# Mutating a nanobody against a TetR/AcrR family transcriptional regulator

The target is a TetR/AcrR family transcriptional regulator from Pseudomonadaceae.

Target sequence: MGFTQSASHDAMPDVRRDNSSASRFERNREKALELFACKGFGQVSLRELATHLGLAAGSLYHHCSSKEELLFEFIEEYYEGLLAVSSRSNPRKPCIERLHELVTALIELHRARPLHFRLAMQERHCLTPAHQLRIDELELRCQEYWLRDVGLAAEPSSARRKAAGDALSGIFQQIPNWLEHSGLPNAERSAFLESLILGAVSQLISFLKSSSPVPKQGNSHAPVLRSAS

Starting nanobody, numbered sequentially along the chain: QVQLQESGGGLVQAGGSLRLSCAASGRTLSIPIMGWFRQAPGKEREFVAAIPAYSDNTNYADSVKGRFTISRDNAKNTVYLQMNSLKPEDTAVYYCAAESVTYRGDEFVYWGQGTQVTVSS

Folding the sequences together gives this model.
Amino acid sequence: MGFTQSASHDAMPDVRRDNSSASRFERNREKALELFACKGFGQVSLRELATHLGLAAGSLYHHCSSKEELLFEFIEEYYEGLLAVSSRSNPRKPCIERLHELVTALIELHRARPLHFRLAMQERHCLTPAHQLRIDELELRCQEYWLRDVGLAAEPSSARRKAAGDALSGIFQQIPNWLEHSGLPNAERSAFLESLILGAVSQLISFLKSSSPVPKQGNSHAPVLRSAS
Amino acid sequence: QVQLQESGGGLVQAGGSLRLSCAASGRTLSIPIMGWFRQAPGKEREFVAAIPAYSDNTNYADSVKGRFTISRDNAKNTVYLQMNSLKPEDTAVYYCAAESVTYRGDEFVYWGQGTQVTVSS
Repeated sequence: MGFTQSASHDAMPDVRRDNSSASRFERNREKALELFACKGFGQVSLRELATHLGLAAGSLYHHCSSKEELLFEFIEEYYEGLLAVSSRSNPRKPCIERLHELVTALIELHRARPLHFRLAMQERHCLTPAHQLRIDELELRCQEYWLRDVGLAAEPSSARRKAAGDALSGIFQQIPNWLEHSGLPNAERSAFLESLILGAVSQLISFLKSSSPVPKQGNSHAPVLRSAS
Repeated sequence: QVQLQESGGGLVQAGGSLRLSCAASGRTLSIPIMGWFRQAPGKEREFVAAIPAYSDNTNYADSVKGRFTISRDNAKNTVYLQMNSLKPEDTAVYYCAAESVTYRGDEFVYWGQGTQVTVSS
């Protein structure tokens, strides 16, 4: 065993379940996620939140510094999920295969974690400026992986890379809406989304490659007026 | 942050099968990959198998290829190791492990307590 395997490693206690406030907080985090996503962050009081976490209201501060800090943790978890999906593509595979795997993984993430996604989309504006910057950093890290997977990491224009990354973010944010609105069987819905997303990304790649700037030469070739044309 | 709990170990005859489970809890969205390691008495811990959270690009140690299968159920935050055609050499404590995106390296940073697998001849 190389590392401590859990918080309780050295204690090796009896199997009896710990009912401390820390343990209740962890068991009940999903209830708090649901509460924020369904009721709206601004509509949830500290007392209501503590009740859903199985805590006395005063005990909440032992686990998080504010209601907003818990919101940040849920939104951060969503972007960590995006990063987990994005950061483990197999770089030895062709770009088109990596893109297909990325799209498939994104669909699975959003199907498995709809409440995290809903909260990230609906309540991100409630974060402090410092927390917003942290989320922006995570999103940019995801975009770096996405641009690599679609073959745009070598694009020399930082403005074009940023624009492409932001466009991919926008496309990916629509995945849960597509998954919810179709009357098609699940397998057919996935195929439609994959085809649409792959088509959009492939066209963007083609557009950017066809409009790449011509490299500057080492000398000026500015022919003045020519009679021979 | 992330807790890992193994189950399914035990005693089995050579040629038999076991299925190990590892349930993850806590901040499981930060986990890009989970895997299994094992440690026999007097030996260093060795890699067995790994599976990414959102793809099927599995990896296996050469010593277990064709006999062991790793799989996942993301709805339950659980990873499985199906061990077939077990040999006495497979006797070890099996550890579940997970990476975290909070670390930039490709390093398993969360570990379970381990489950004993004993294969008798």

All structures and effects on binding are computed rather than measured, so they are at best reasonable guesses.

## 1. Ser30Asn

How does Ser30Asn change affinity for the target? It probably lowers it sharply. In the starting design, our initial baseline, CDR1's Ser30 rests against target Glu80. With asparagine, the nanobody has no reliable placement, perhaps because the larger side chain fits poorly beside the target helix.

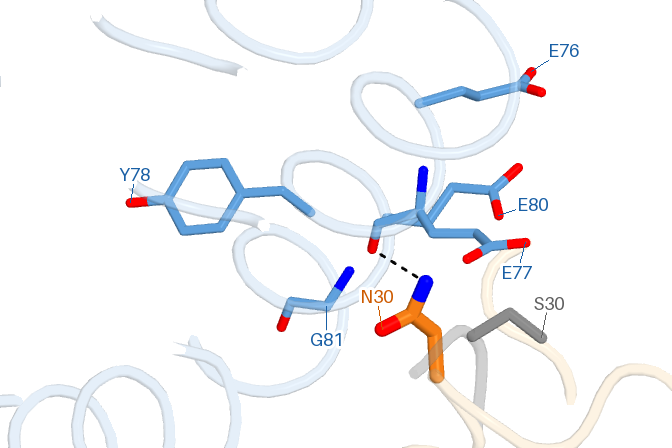
Ser30Asn, with the old side chain gray, the new one orange, and target residues including Glu77, Glu80 and Gly81 blue. In every panel, a dashed line is a polar contact in that particular model; the description keeps to bonds found in a majority of the models.

## 2. Glu99Trp/Val101Tyr

Is Glu99Trp/Val101Tyr predicted to strengthen or weaken binding? It is predicted to weaken it greatly. In CDR3, Glu99 forms a salt bridge with target Arg88, and Val101 touches target Glu80, Leu83 and Ala84. The candidate yields no convincing complex. Lost charge or added bulk could be responsible, but this pair cannot separate them.

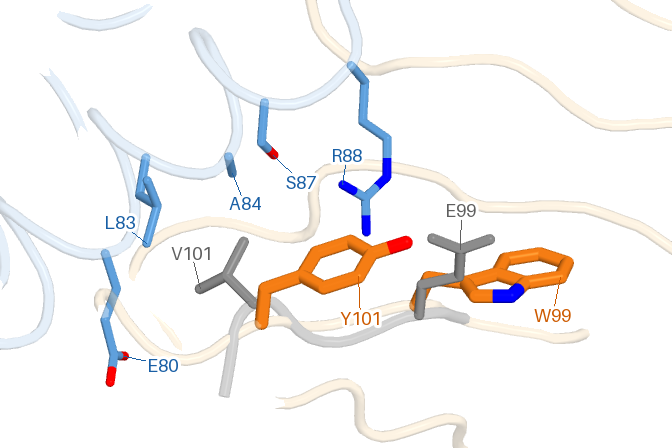
Glu99Trp/Val101Tyr laid onto the baseline pose, near target Glu80, Ala84 and Arg88.

## 3. Val101Trp

Is it correct to say that Val101Trp outperforms the baseline? No, its predicted binding is far poorer. Valine sits against the target helix at Glu80, Leu83 and Ala84, whereas tryptophan leaves the docking uncertain. Its double ring is probably too large for this spot.

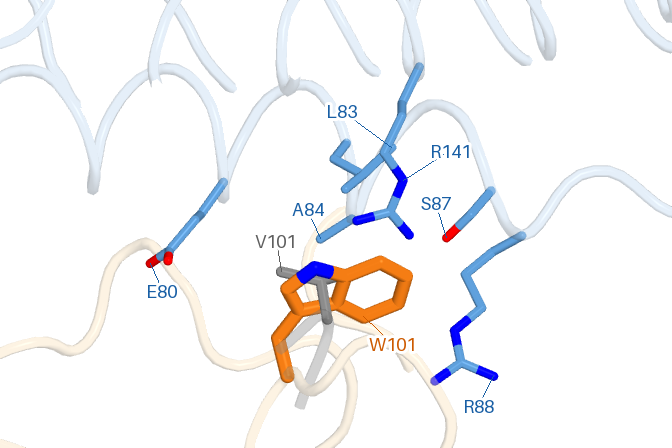
Val101Trp beside target Glu80, Leu83, Ala84 and Arg88.

## 4. Tyr54Trp

What does Tyr54Trp do to affinity? It probably raises it. Tyr54, in CDR2, lies against target Val85, Ala105, Glu108 and Leu109. With tryptophan the pose shifts, trading target Ala105 for Ala84 and keeping the others. The broader ring plausibly covers this largely nonpolar patch better. This candidate becomes the baseline.

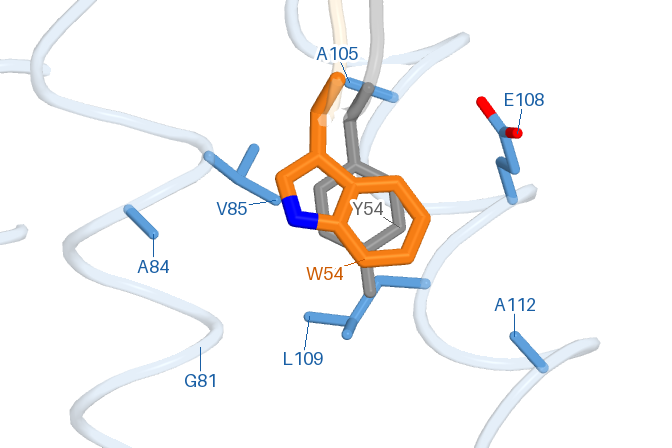
Tyr54Trp among target Ala84, Val85, Ala105, Glu108 and Leu109.

## 5. Leu29Asn

Should Leu29Asn strengthen or weaken binding? It is expected to weaken it severely. Leu29, in CDR1, nestles among target Glu77, Gly81, Arg113 and His116, and with asparagine no dependable pose emerges. Leucine likely fills the space over the target's glycine, where a polar amide would shed water for little return.

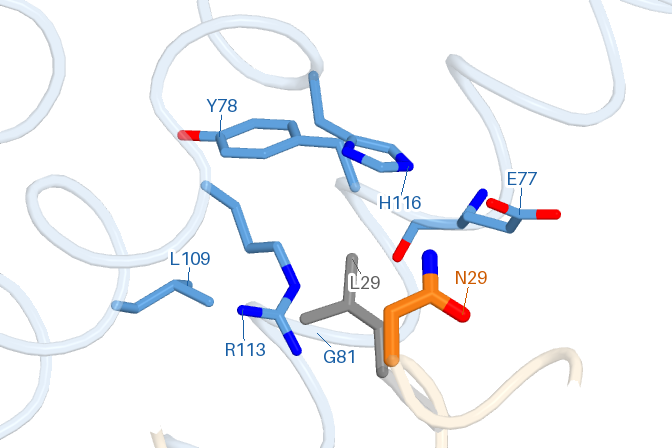
Leu29Asn laid onto the baseline pose, near target Glu77, Gly81, Arg113 and His116.

## 6. Asp106Glu

Does Asp106Glu outperform the baseline? No, predicted binding is on par. In the baseline, CDR3's Asp106 forms a salt bridge with target Arg88. Glutamate keeps the bridge and also leans on that arginine, but the pose shifts and binder Arg104 approaches the likewise positive target Arg141. These effects may cancel, and Asp106 stays.

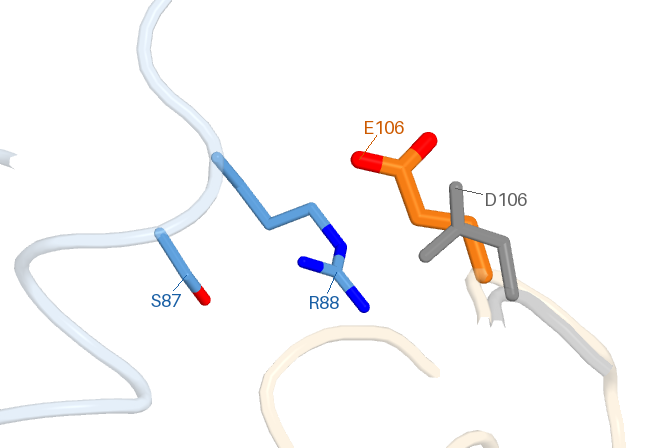
Asp106Glu beside target Ser87 and Arg88.

## 7. Pro32Gly

How does Pro32Gly affect affinity? It probably raises it. CDR1's Pro32 presses on target Ala84 and Arg88, which glycine only grazes. The pose shifts, and the backbones of binder Thr28 and Leu29 gain hydrogen bonds to target Glu77.

There are costs: binder Arg27 loses its salt bridge to target Glu77 and nears target Arg29, while binder Asp106 loses its bridge to target Arg88. A smaller, more flexible residue may let the loop settle well enough to outweigh these. Gly32 joins Trp54 in the baseline.

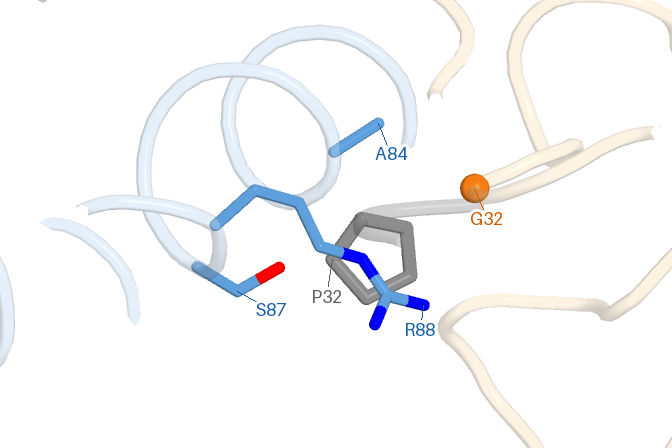
Pro32Gly beside target Ala84, Ser87 and Arg88.

## 8. Leu29Phe

Is Leu29Phe predicted to tighten or loosen binding? It is predicted to loosen it drastically. Leu29 fits among target Glu77, Gly81, Arg113 and His116, with backbone hydrogen bonds to the first two. Phenylalanine gives no trustworthy arrangement. Since asparagine also fares badly, the site seems to need leucine's shape as well as its nonpolar character.

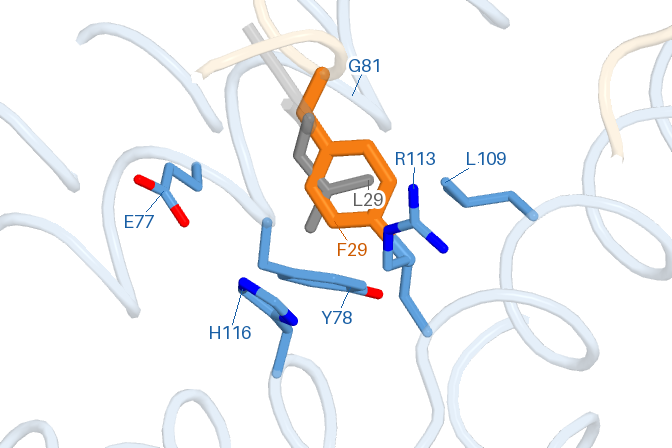
Leu29Phe among target Glu77, Gly81, Arg113 and His116.

## 9. Gly26Arg

Is it fair to say that Gly26Arg beats the baseline? No, its modelled binding falls far short. CDR1's Gly26 only brushes target Glu26, Arg29 and Glu77. Arginine could in principle pair with those glutamates, yet the candidate cannot be placed reliably. The loop may depend on glycine's small size or backbone freedom.

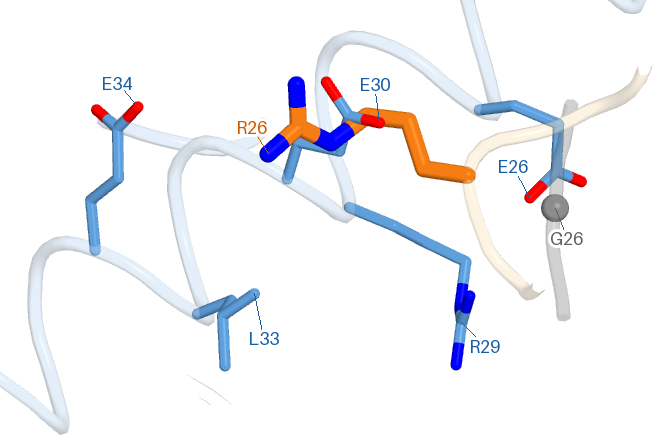
Gly26Arg laid onto the baseline pose, near target Glu26, Arg29 and Glu30.

## 10. Thr28Arg

How does Thr28Arg change affinity? It probably lowers it a great deal. Thr28, in CDR1, hydrogen-bonds to target Glu77 through its backbone. Arginine has the same backbone groups, so that contact alone does not explain why the candidate lacks a credible pose.

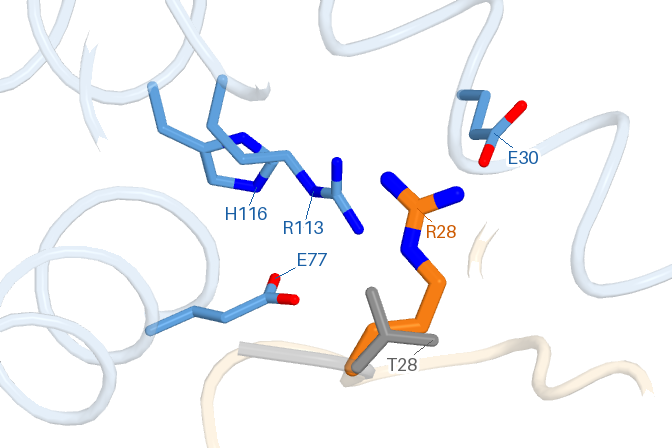
Thr28Arg laid onto the baseline pose, near target Glu77, Arg113 and His116.

## 11. Gly32Leu

Is Gly32Leu expected to strengthen or weaken binding? It is expected to weaken it. Leucine restores packing against target Ala84 and Arg88, which glycine hardly reaches, but the pose moves and binder Glu99 loses its salt bridge to target Arg88. Both proline and leucine trail glycine, suggesting that bulk here compromises the fit elsewhere.

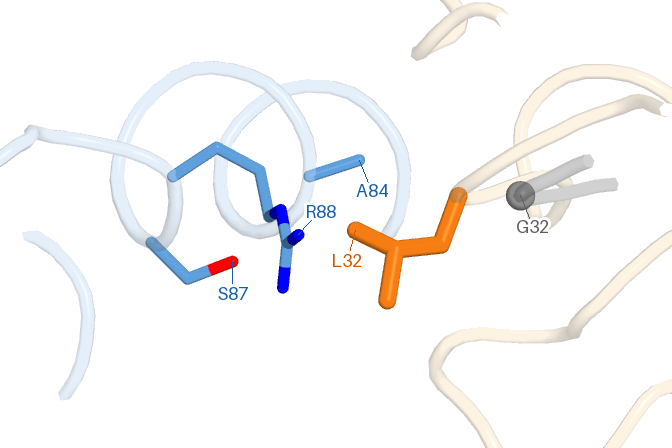
Gly32Leu beside target Ala84, Ser87 and Arg88.

## 12. Gly26His

Does Gly26His bind better than the baseline? No, it is predicted to bind much more weakly. Glycine's glancing contact with target Glu26, Arg29 and Glu77 gives way to an uncertain complex. Histidine and arginine differ considerably yet share an outcome, which points to the loss of glycine as the likely problem.

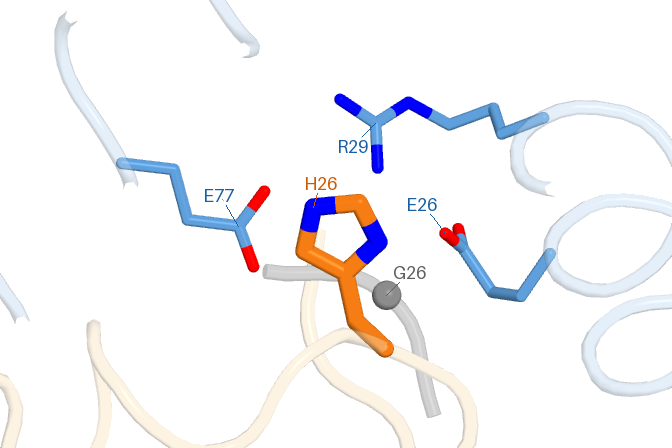
Gly26His laid onto the baseline pose, near target Glu26, Arg29 and Glu77.

## 13. Trp54Tyr

What happens to affinity with Trp54Tyr? It probably drops steeply. Trp54 now covers target Ala84, Val85, Glu108, Leu109 and Ala112, and reverting it leaves no well-defined pose. Tyrosine does support a pose in the starting design, so the arrangement adopted with Gly32 may rely more heavily on the larger ring.

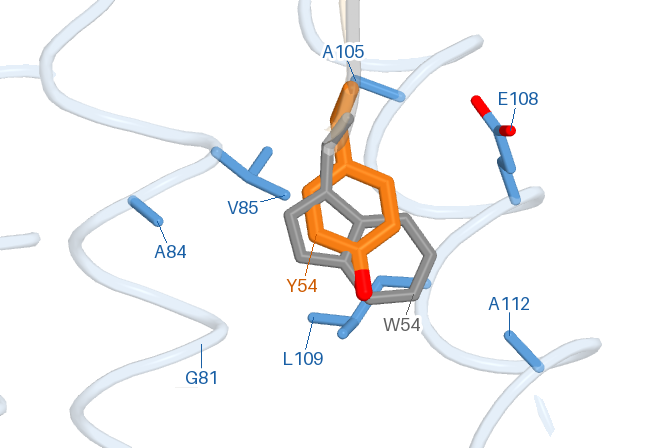
Trp54Tyr among target Ala84, Val85, Glu108, Leu109 and Ala112.

## 14. Glu99Gln/Thr102Arg

Is Glu99Gln/Thr102Arg predicted to strengthen or weaken binding? It is predicted to strengthen it. In CDR3, Gln99 gives up the salt bridge to target Arg88 and makes no lasting contact. Where Thr102 simply touches target Glu80, Arg102 adds salt bridges to target Glu76 and Glu80, despite lying near the positive target Arg134. Binder Ser30 also switches from packing against target Glu80 to hydrogen-bonding with it.

Better charge pairing on this acidic helix is a plausible reason, though neither mutation is tested alone. Both enter the baseline.

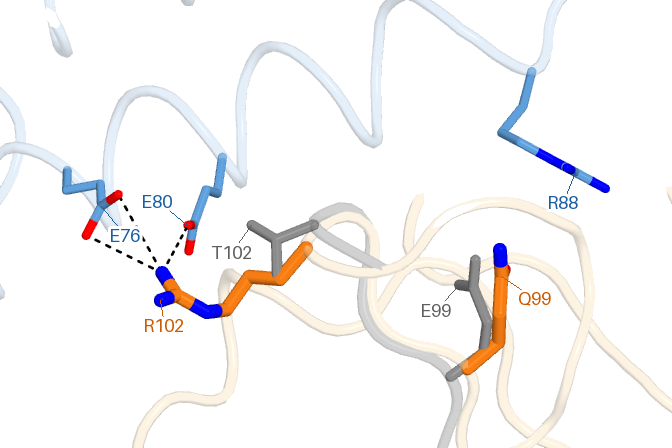
Glu99Gln/Thr102Arg beside target Glu76, Glu80 and Arg88.

## 15. Arg27Ile/Arg102Pro

Is it correct to say that Arg27Ile/Arg102Pro outperforms the baseline? No, it is predicted to underperform by a wide margin. Both binder arginines form salt bridges with target Glu76 and Glu80, and Arg27 also lies against target Glu77. Without them, no reliable docking appears. Lost charge pairing is a likely cause, although proline could also distort CDR3, and each mutation's share is unknown.

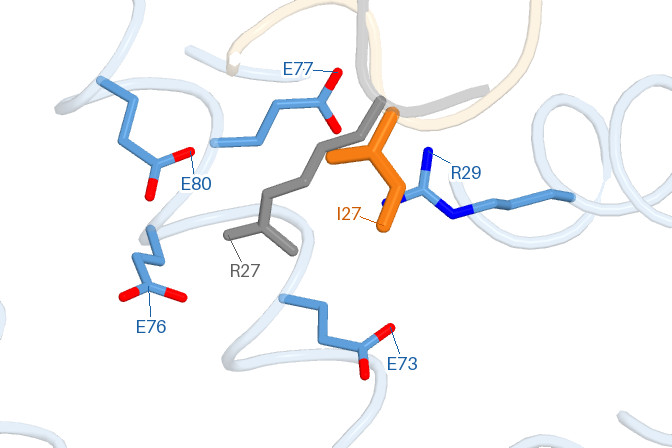
Arg27Ile laid onto the baseline pose, near target Glu76, Glu77 and Glu80.

## 16. Val101Tyr

How does Val101Tyr alter affinity? It probably lowers it sharply. Val101 sits against target Glu80 and Ala84, while tyrosine leaves the complex unresolved. As with tryptophan, the ring is probably too bulky. This mutation might also account for candidate 2, although the baseline has since changed.

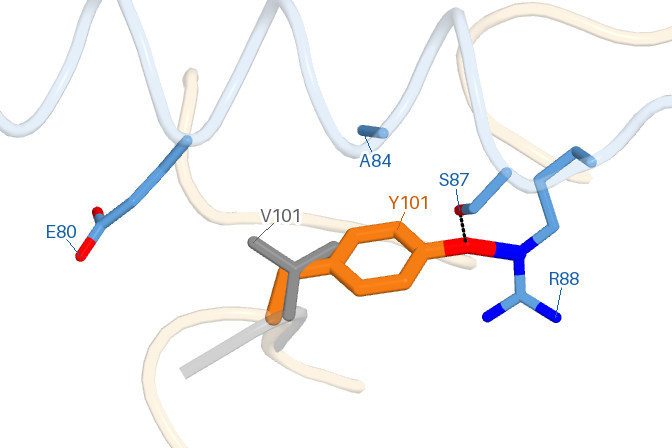
Val101Tyr beside target Glu80, Ala84, Ser87 and Arg88.

## What this target wants from a binder

The best design is candidate 14, which carries Pro32Gly/Tyr54Trp/Glu99Gln/Thr102Arg. Its interface is confidently modelled, and it is predicted to bind far better than the starting nanobody.

Final sequence: QVQLQESGGGLVQAGGSLRLSCAASGRTLSIGIMGWFRQAPGKEREFVAAIPAWSDNTNYADSVKGRFTISRDNAKNTVYLQMNSLKPEDTAVYYCAAQSVRYRGDEFVYWGQGTQVTVSS

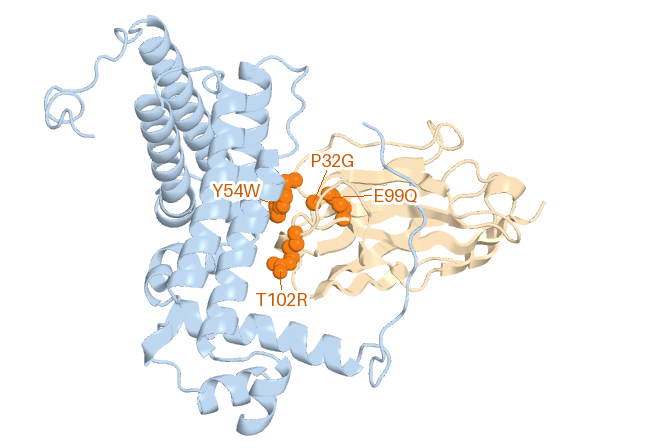
The final complex, with the target pale blue, the binder pale orange, and side chains that differ from the start as orange spheres.

The predictions favor positive side chains facing the target's Glu76 and Glu80, supplied here by binder Arg27 and Arg102. They also favor nonpolar residues of the appropriate size: binder Leu29 over target Gly81, a broad Trp54 across target Val85 and Leu109, and a compact Val101 against target Ala84.

In CDR1, they favor glycine at 26 and 32, threonine at 28 and serine at 30, with the loop's backbone hydrogen-bonded to target Glu77. Binder Asp106 again pairs with target Arg88 in the final model. Framework Arg72 and Asn74 engage target Glu108, and framework Asn77 engages target Arg113, though no candidate tests these three.

The changes to avoid, as far as the predictions go, are large aromatic rings at binder position 101, asparagine or phenylalanine at 29, a return to tyrosine at 54, larger side chains at 26, 28, 30 or 32, and removing Arg27 and Arg102 together.